# Designing a minibinder against a YjjG family nucleotidase

The target is a noncanonical pyrimidine nucleotidase of the YjjG family, from Eubacteriales.

Target sequence: MKYRALFLDMDGTFLDFAAAERAAFFSAMKAAGASVSEREYRIYSAINDGLWKSFERGEIQKQQIREGRFGLTFEKIGFPGDGIAVEKDYERLLGEGHDLIPHAGEVLEFLADRYPLYAVTNGFAAVQRNRLHMAGIDRYMTDLFISEEIGYQKPKKEFFDRCFARIGGDLSPSEVLLVGDSLTSDIRGANAAGLDACWFNPDRKANGAGVHVEYEIRCLTRLKELLGP

Starting minibinder: MSEREDARAERVARAFEHLADQAEQALERGDRAEARFLIERLEHILEFQRDNRRFWSKYGPPLLARLERIKAALRR

Predicted complex (target, then binder):
Amino acid sequence: MKYRALFLDMDGTFLDFAAAERAAFFSAMKAAGASVSEREYRIYSAINDGLWKSFERGEIQKQQIREGRFGLTFEKIGFPGDGIAVEKDYERLLGEGHDLIPHAGEVLEFLADRYPLYAVTNGFAAVQRNRLHMAGIDRYMTDLFISEEIGYQKPKKEFFDRCFARIGGDLSPSEVLLVGDSLTSDIRGANAAGLDACWFNPDRKANGAGVHVEYEIRCLTRLKELLGP
Amino acid sequence: MSEREDARAERVARAFEHLADQAEQALERGDRAEARFLIERLEHILEFQRDNRRFWSKYGPPLLARLERIKAALRR
């Protein structure tokens, strides 16, 4: 095993984004005076996912997600609310969501003793920093690369090119393993930039995206076997 | 204390030094926005290491001093 560094996706890989999204949605809607259930949450979640996918493809800017996701949801569910006001509350609440994917803490501690760890995320900078801090896992990172600050997003090759420029030295992309859960963001990005890819796939989804993985794992503890000693 | 803890502290220090070099180069060419951005990142790296006793015993104080010099240069 010849990796000199690890790039680690956060949401869906080490942080439980679904739990954070759900909690923030219900709390923000309750504060706005809306009576919502699983149906309304699933509508929101689908809209949010679709907007993030459009962002990955370069079809919209990240601010368009922020400005539109609650407005689109309100239109669909028939709620006469102020989407911008709810968005502001939602982002604060989302930033408080810090549940970990099972075994994430022990695996990060193990890996941080052996490799420089770089978090790589498409999320909003303030939100992601606060979640990593509250989860107590920012301490394991050598650096955090956020698309909003880098100026490109996963899966764009340019995102990774800028990460390598910040890291410096003679680190080659082929000496880096990317660990992520998203075929269209993480794995496609690793393929485009020449990193090896480890697909975290606890739900046993099919690889329908036509991307190449060097490893597929269902539990994060498998990384201790692949990358240690 | 393990060789891994020493190596980790050194890796973080080298990452910090590389970014500090970039910040100083940005200041030399007058790119104050880039320098401010890199200073923020340097501050985050130190915060990430807030509980890393090995890092702070050997590398932290001189790196913090360097960061303060970079910040002072930006204010001029």

Every structure and binding outcome here is computed, and none is measured.

## The two binder helices and the following loop

Step 1 combines p.Arg8His, p.Arg11Leu, p.Ala15Ser and p.Phe48Asp in the starting design, for a large predicted loss. On binder helix 1, Arg8 and Arg11 hydrogen-bond to the target backbone at Arg139 and Ala112, respectively, while Ala15 only grazes target Thr142. On helix 2, Phe48 lies against target Asp138, Met141 and Asp143, where another carboxylate would probably be repelled. The variant has no reliable pose, and no single mutation can be blamed.

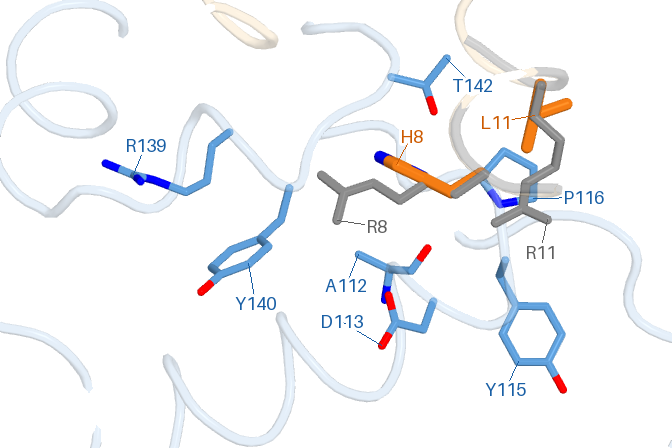
Binder p.Arg11Leu and p.Arg8His overlaid on the earlier pose near target Ala112, Tyr115 and Arg139, with old side chains gray, new ones orange and target residues blue. These views use one predicted model apiece and draw its polar contacts as dashes; some don't hold up in repeat predictions, and the text doesn't count them.

Step 2, p.Ile45Asn, is predicted to be severely damaging. Ile45 on helix 2 only brushes target Thr142 and Asp143, too little contact to explain why the model can no longer place the binder.

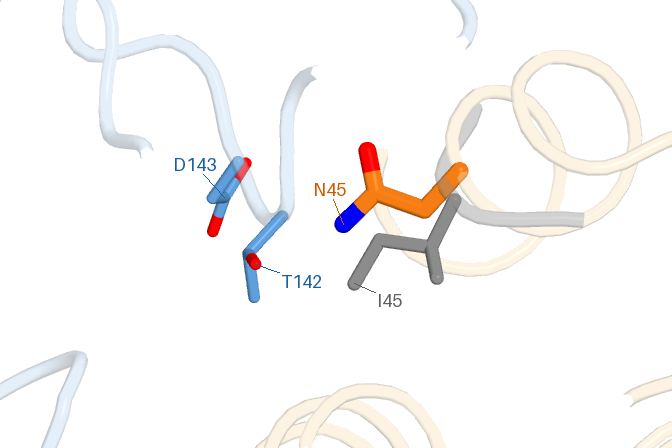
Binder p.Ile45Asn overlaid on the earlier pose beside target Thr142 and Asp143.

In step 3, p.Arg4Lys, p.Arg8Glu, p.Gln22Leu and p.Arg50Gln bring a large predicted loss, with no dependable pose. Lys4 keeps its charge near target Asp113 and Arg114, but Glu8 cannot donate arginine's hydrogen bond. Leu22 cannot replace glutamine's bonds to target Ala165 and Arg166, and Gln50, in the loop after helix 2, forfeits a salt bridge to target Asp138. Any of these could contribute.

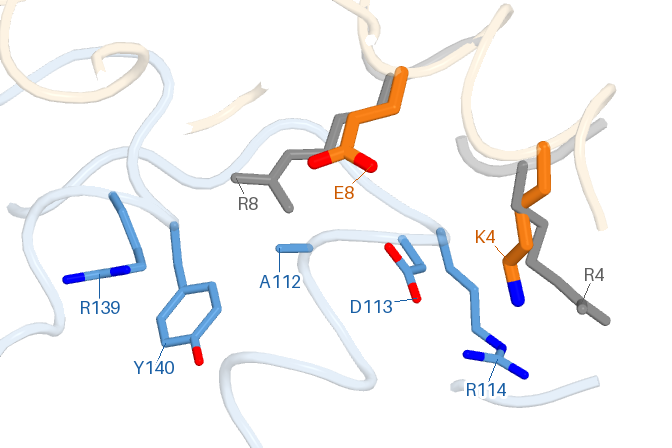
Binder p.Arg8Glu and p.Arg4Lys overlaid on the earlier pose near target Asp113, Arg114 and Arg139.

Step 4 tries p.Ala15Gln, p.His18Leu, p.His44Gln and p.Asp51Tyr, a set predicted to be highly damaging. His18 rests on target Ile167 and Gly168, and His44 hydrogen-bonds to target Arg129. Both rings go, while two lightly contacting positions gain bulk. Without a credible pose, these effects cannot be separated.

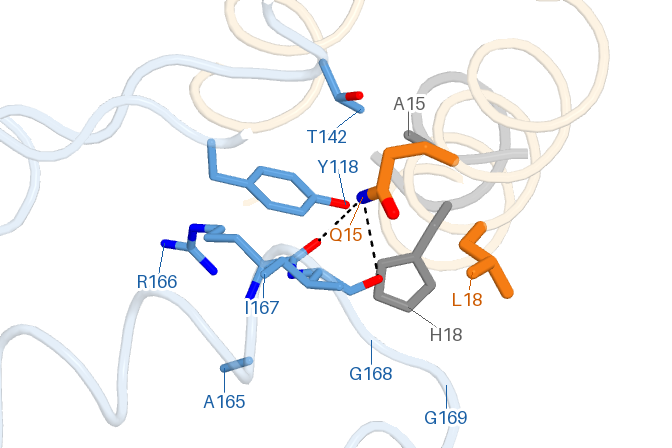
Binder p.Ala15Gln and p.His18Leu with target Thr142, Ile167 and Gly168.

Step 5 makes p.Asp51Trp alone, and the predicted loss is large. Asp51 barely reaches target Arg139, so its contacts say little about why the pose becomes uncertain. The loop may need a small or acidic residue here.

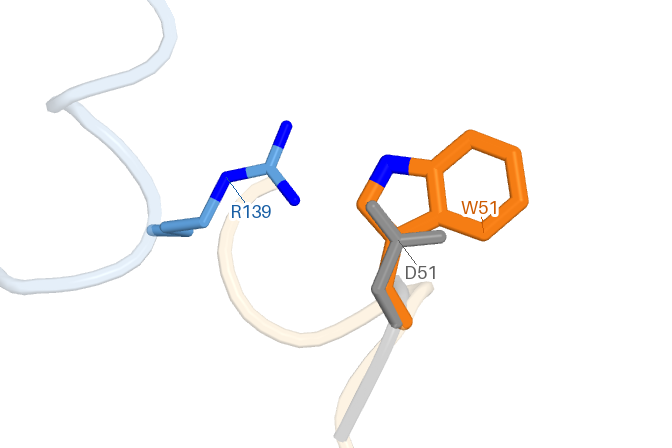
Binder p.Asp51Trp overlaid on the earlier pose next to target Arg139.

## Around target Ala112 and Arg166

Step 6 brings p.Arg11Phe, p.Leu38Met, p.Ile45Leu and p.Gln49Lys, for a clear predicted loss. The binder shifts. Phe11 lies against the target's Arg4 and Pro116, without arginine's bond to Ala112. Met38 loses leucine's contact with target Arg166, Leu45 only skims the surface, and Lys49 finds a salt bridge to target Asp113. Binder Leu19 and Glu34 also leave target Arg166, and Arg8 loses its backbone bond. The new contacts apparently do not repay these losses.

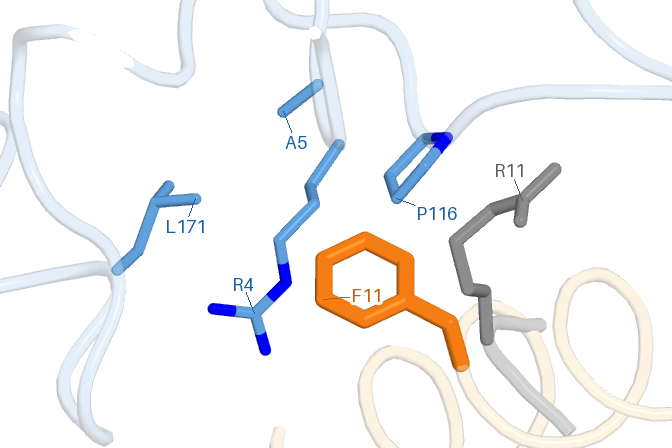
Binder p.Arg11Phe near target Arg4 and Pro116, with the old binder overlaid on the new pose.

Step 7, p.Gln22Val, is predicted to be very damaging, leaving no trustworthy pose. The Gln22 amide hydrogen-bonds to target Arg166 and the backbone of Ala165. Valine is short, nonpolar and less comfortable in a helix, and any of those traits could matter.

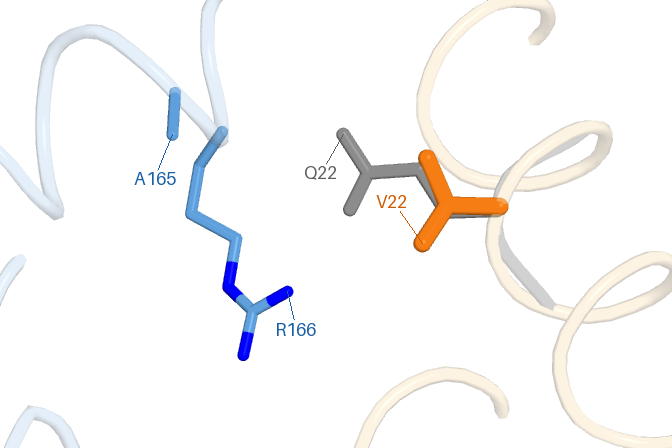
Binder p.Gln22Val overlaid on the earlier pose by target Ala165 and Arg166.

A large predicted loss also follows p.Arg8Gln in step 8. Arg8 lies across target Ala112 and reaches the backbone of Arg139, and with glutamine the placement becomes unreliable. Glutamine can donate hydrogen bonds too, so arginine's length or charge is probably what counts.

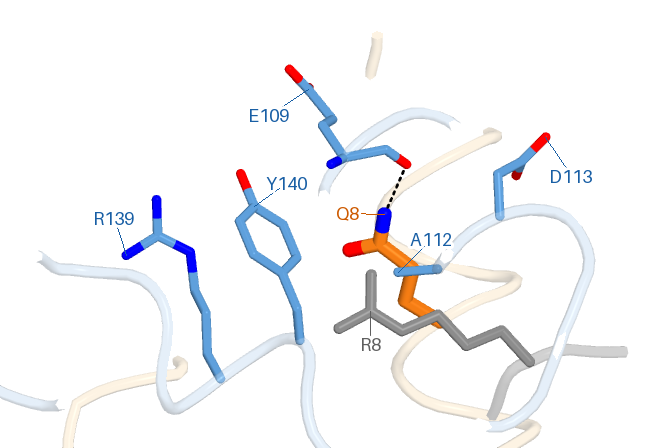
Binder p.Arg8Gln with target Ala112, Asp113 and Arg139.

Step 9 joins p.Arg4Gln, p.Arg41Phe, p.Phe48Met and p.Asp51Trp, and is predicted to be heavily damaging, with no settled pose. Arg41 on helix 2 forms salt bridges with target Asp143 and Glu149 and bonds to the Leu144 backbone, which phenylalanine cannot do. However, Trp51 alone already causes a large predicted loss, so little can be concluded about positions 4, 41 or 48.

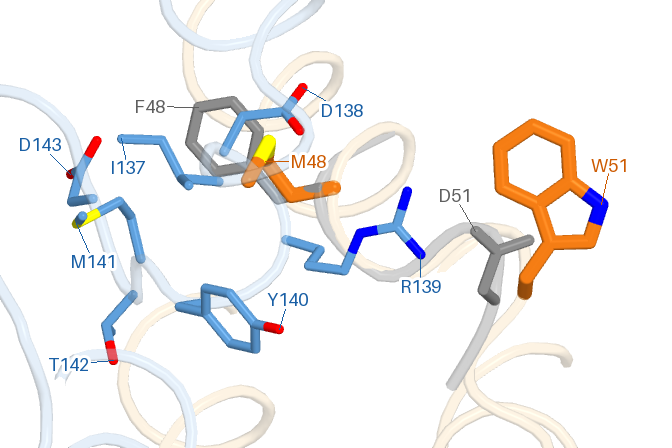
Binder p.Phe48Met and p.Asp51Trp overlaid on the earlier pose near target Asp138, Arg139 and Met141.

For step 10, p.Arg4Lys, p.Ala15Val, p.Glu34Arg and p.Arg41Tyr give a large predicted loss and no convincing pose. Arg34 replaces the salt-bridge partner of target Arg166 with a like charge, and Tyr41 removes the charge facing target Asp143 and Glu149. Poorer charge matching is plausible, though no mutation is isolated. The starting sequence remains the working design.

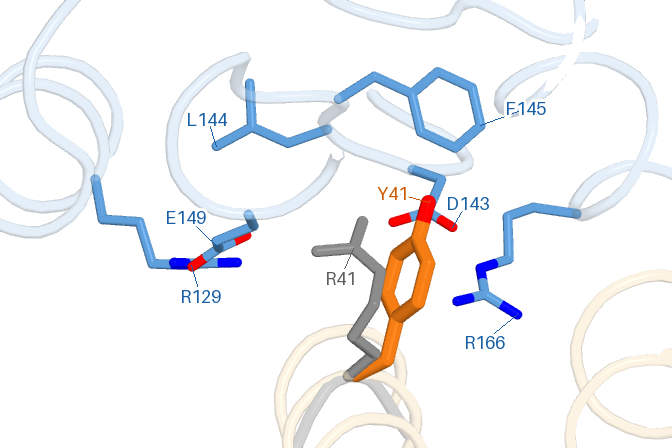
Binder p.Arg41Tyr overlaid on the earlier pose among target Asp143, Leu144 and Glu149.

## Near target Ile167, Glu149 and Asp138

Step 11 pairs p.His18Phe with p.His44Arg and is predicted to be advantageous. Phe18 keeps histidine's contacts with target Ile167 and Gly168 and extends to Arg166, as suits a larger, nonpolar ring. Arg44 trades the hydrogen bond to target Arg129 for a salt bridge to Glu149 and a bond to the Leu144 backbone, though Arg129's like charge stays close. Binder Arg50 gains a bond to target His133, while Gln22 loses its bond to Ala165. The mutations share the credit, and both enter the working design.

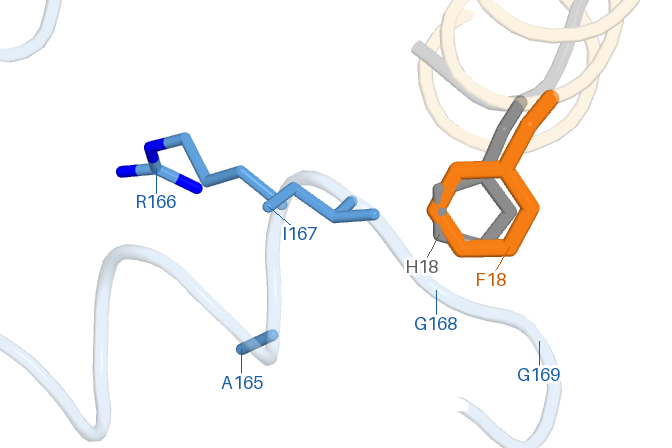
Binder p.His18Phe with target Arg166, Ile167 and Gly168.

Step 12 introduces p.Arg50Pro, at a large predicted loss. Proline can make neither the salt bridge to target Asp138 nor the bond to His133, and it constrains the loop. Either effect could explain why no reliable pose emerges.

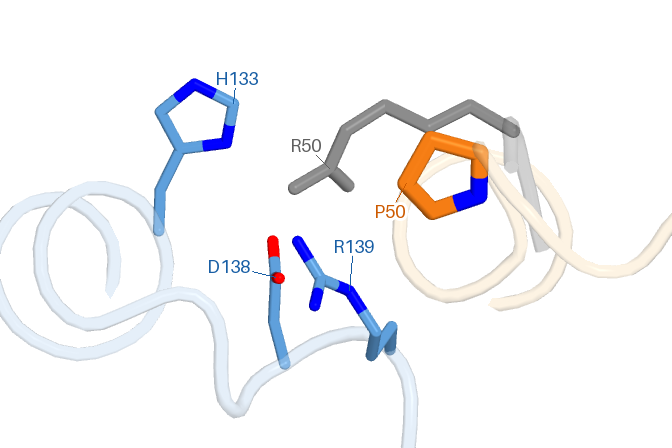
Binder p.Arg50Pro overlaid on the earlier pose near target His133 and Asp138.

In step 13, p.Phe48His is predicted to be strongly damaging. Phe48 now covers target Asp138, Met141, Asp143 and Leu144, whereas the histidine variant cannot be placed with confidence. Despite the acidic neighbors, this patch seems to prefer a nonpolar surface to a polar ring.

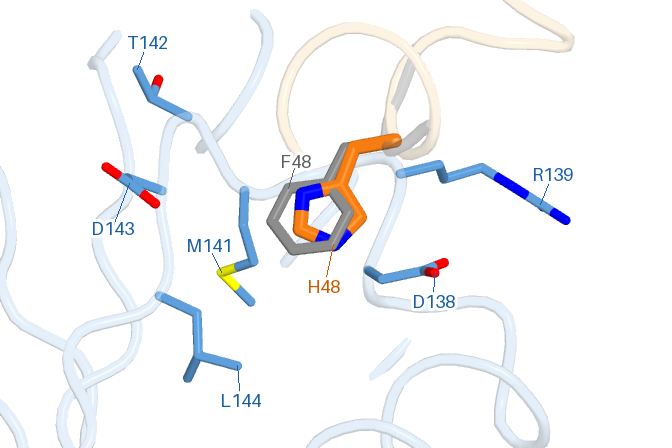
Binder p.Phe48His overlaid on the earlier pose against target Asp138, Met141, Asp143 and Leu144.

Step 14, p.Arg44His with p.Arg50Gln, produces a large predicted loss and an uncertain pose. It removes the arginines that pair with target Glu149 and Asp138. Because the starting design docks with His44, suspicion leans toward Gln50, without proof.

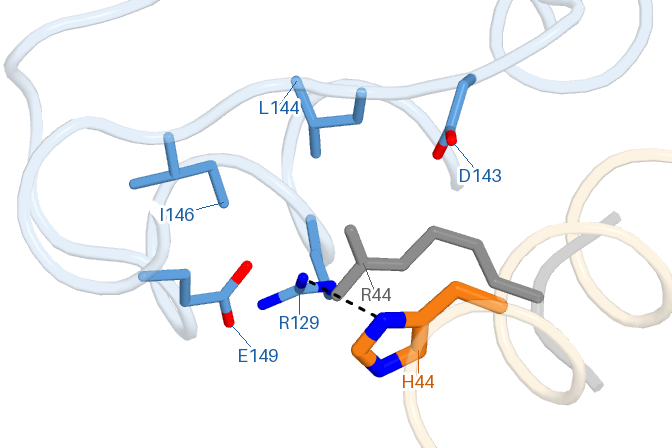
Binder p.Arg44His with target Arg129, Leu144 and Glu149.

Step 15 couples p.Leu19Ile with p.Arg50Gln and is predicted to be badly damaging, again without a firm pose. Leu19 rests on target Arg166, where branched isoleucine might fit differently. Every variant carrying Gln50 fares poorly, which points to the missing Asp138 salt bridge, although Gln50 is never tested alone.

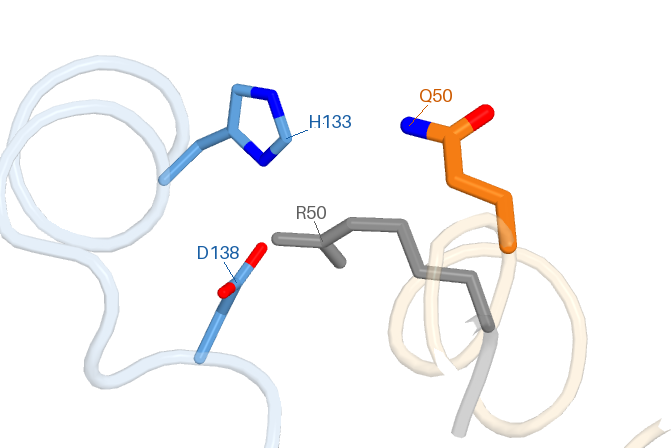
Binder p.Arg50Gln with target His133 and Asp138.

## The start of helix 1 and the face of helix 2

Step 16, p.Glu5Arg, yields a predicted gain. Glu5 has no lasting target contact, and Arg5 only just touches target Asp113. The likely benefit is electrostatic, since a positive charge replaces a negative one near an acidic residue. Arg5 joins the working design.

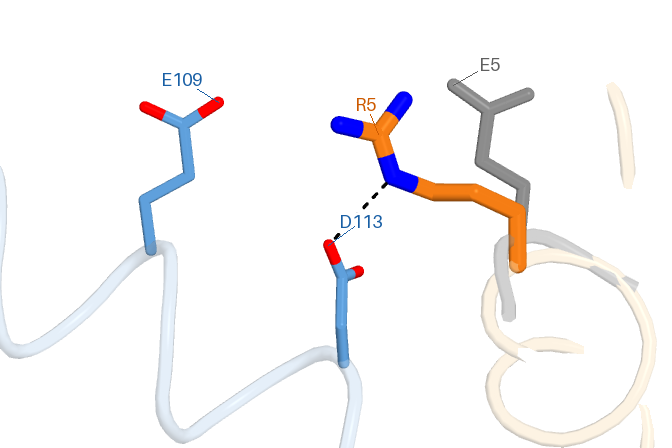
Binder p.Glu5Arg near target Glu109 and Asp113.

Step 17 combines p.Phe37Ala, p.Ile39Val, p.Ile45Asn and p.Phe48Leu, and is predicted to be advantageous. Ala37 gives up phenylalanine's contacts with target Glu149 and Arg166, and position 39 stays off the interface. Asn45 hydrogen-bonds to target Asp143, while Leu48 covers the same residues as Phe48. Binder Gln49 gains a bond to the target Met141 backbone, although Arg11, Leu19 and Arg41 lose some packing. All four mutations are kept.

Recall that Asn45 alone gives a large predicted loss in step 2. Perhaps smaller neighbors let helix 2 settle so that the amide finds a partner, but the earlier retained mutations could also matter.

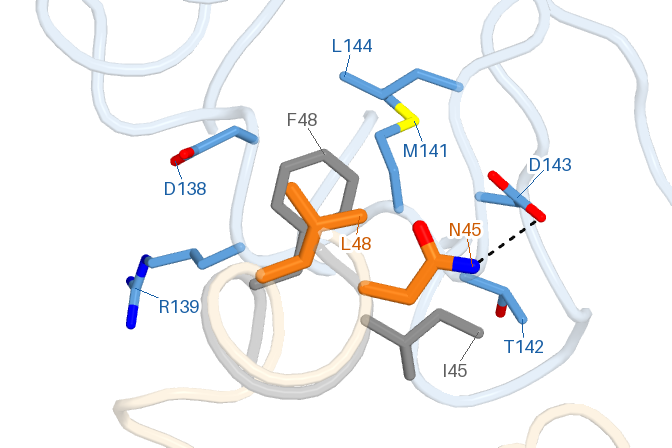
Binder p.Phe48Leu and p.Ile45Asn with target Met141, Asp143 and Leu144.

Step 18, p.Arg44Tyr, is predicted to be tolerated, with essentially no change. Tyrosine loses the salt bridge to target Glu149, but it lies against Arg129 and Leu144 and removes the like-charge pairing with Arg129. These effects may cancel, and the working design keeps Arg44.

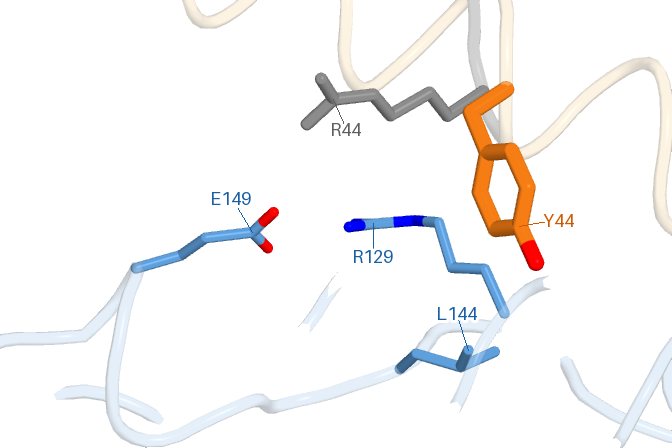
Binder p.Arg44Tyr with target Arg129, Leu144 and Glu149.

## The resulting interface

The best design comes from step 17 and shows a large predicted gain over the start. It carries p.Glu5Arg, p.His18Phe, p.Phe37Ala, p.Ile39Val, p.His44Arg, p.Ile45Asn and p.Phe48Leu.

Final minibinder: MSERRDARAERVARAFEFLADQAEQALERGDRAEARALVERLERNLELQRDNRRFWSKYGPPLLARLERIKAALRR

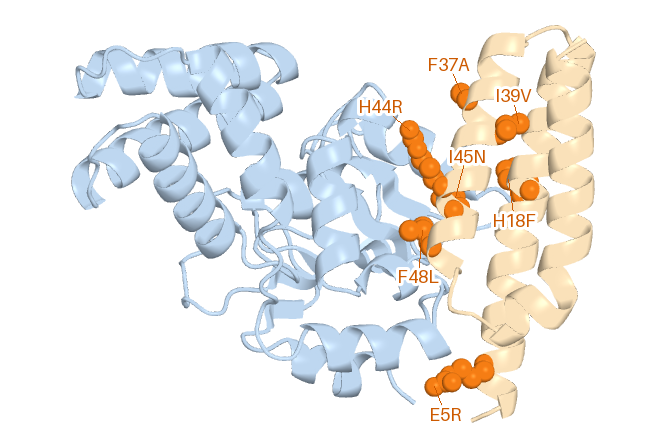
The whole final complex, with the target pale blue, the binder pale orange and side chains that differ from the start as orange spheres.

On helix 1, the predictions favor long, basic side chains early on. In the final model, Arg5 and Arg8 form salt bridges with target Asp113, and Arg8 and Arg11 bond to the target backbone. Further along, they favor Phe18 against target Arg166 to Gly168, and Gln22, whose bond to target Ala165 is restored.

On helix 2, Glu34 and Leu38 meet target Arg166, and Arg41 bridges target Asp143 and Glu149. Position 44 accepts arginine or tyrosine, and position 48 suits nonpolar phenylalanine or leucine. Asn45 is favored only in the later sequence, where Gln49 also bonds to the target backbone. In the loop, Arg50 engages target Asp138 and His133.

The predictions argue most directly against glutamine at binder position 8, valine at 22, histidine at 48, proline at 50 and tryptophan at 51. With less certainty, they also discourage removing the charges at 34, 41 and 50.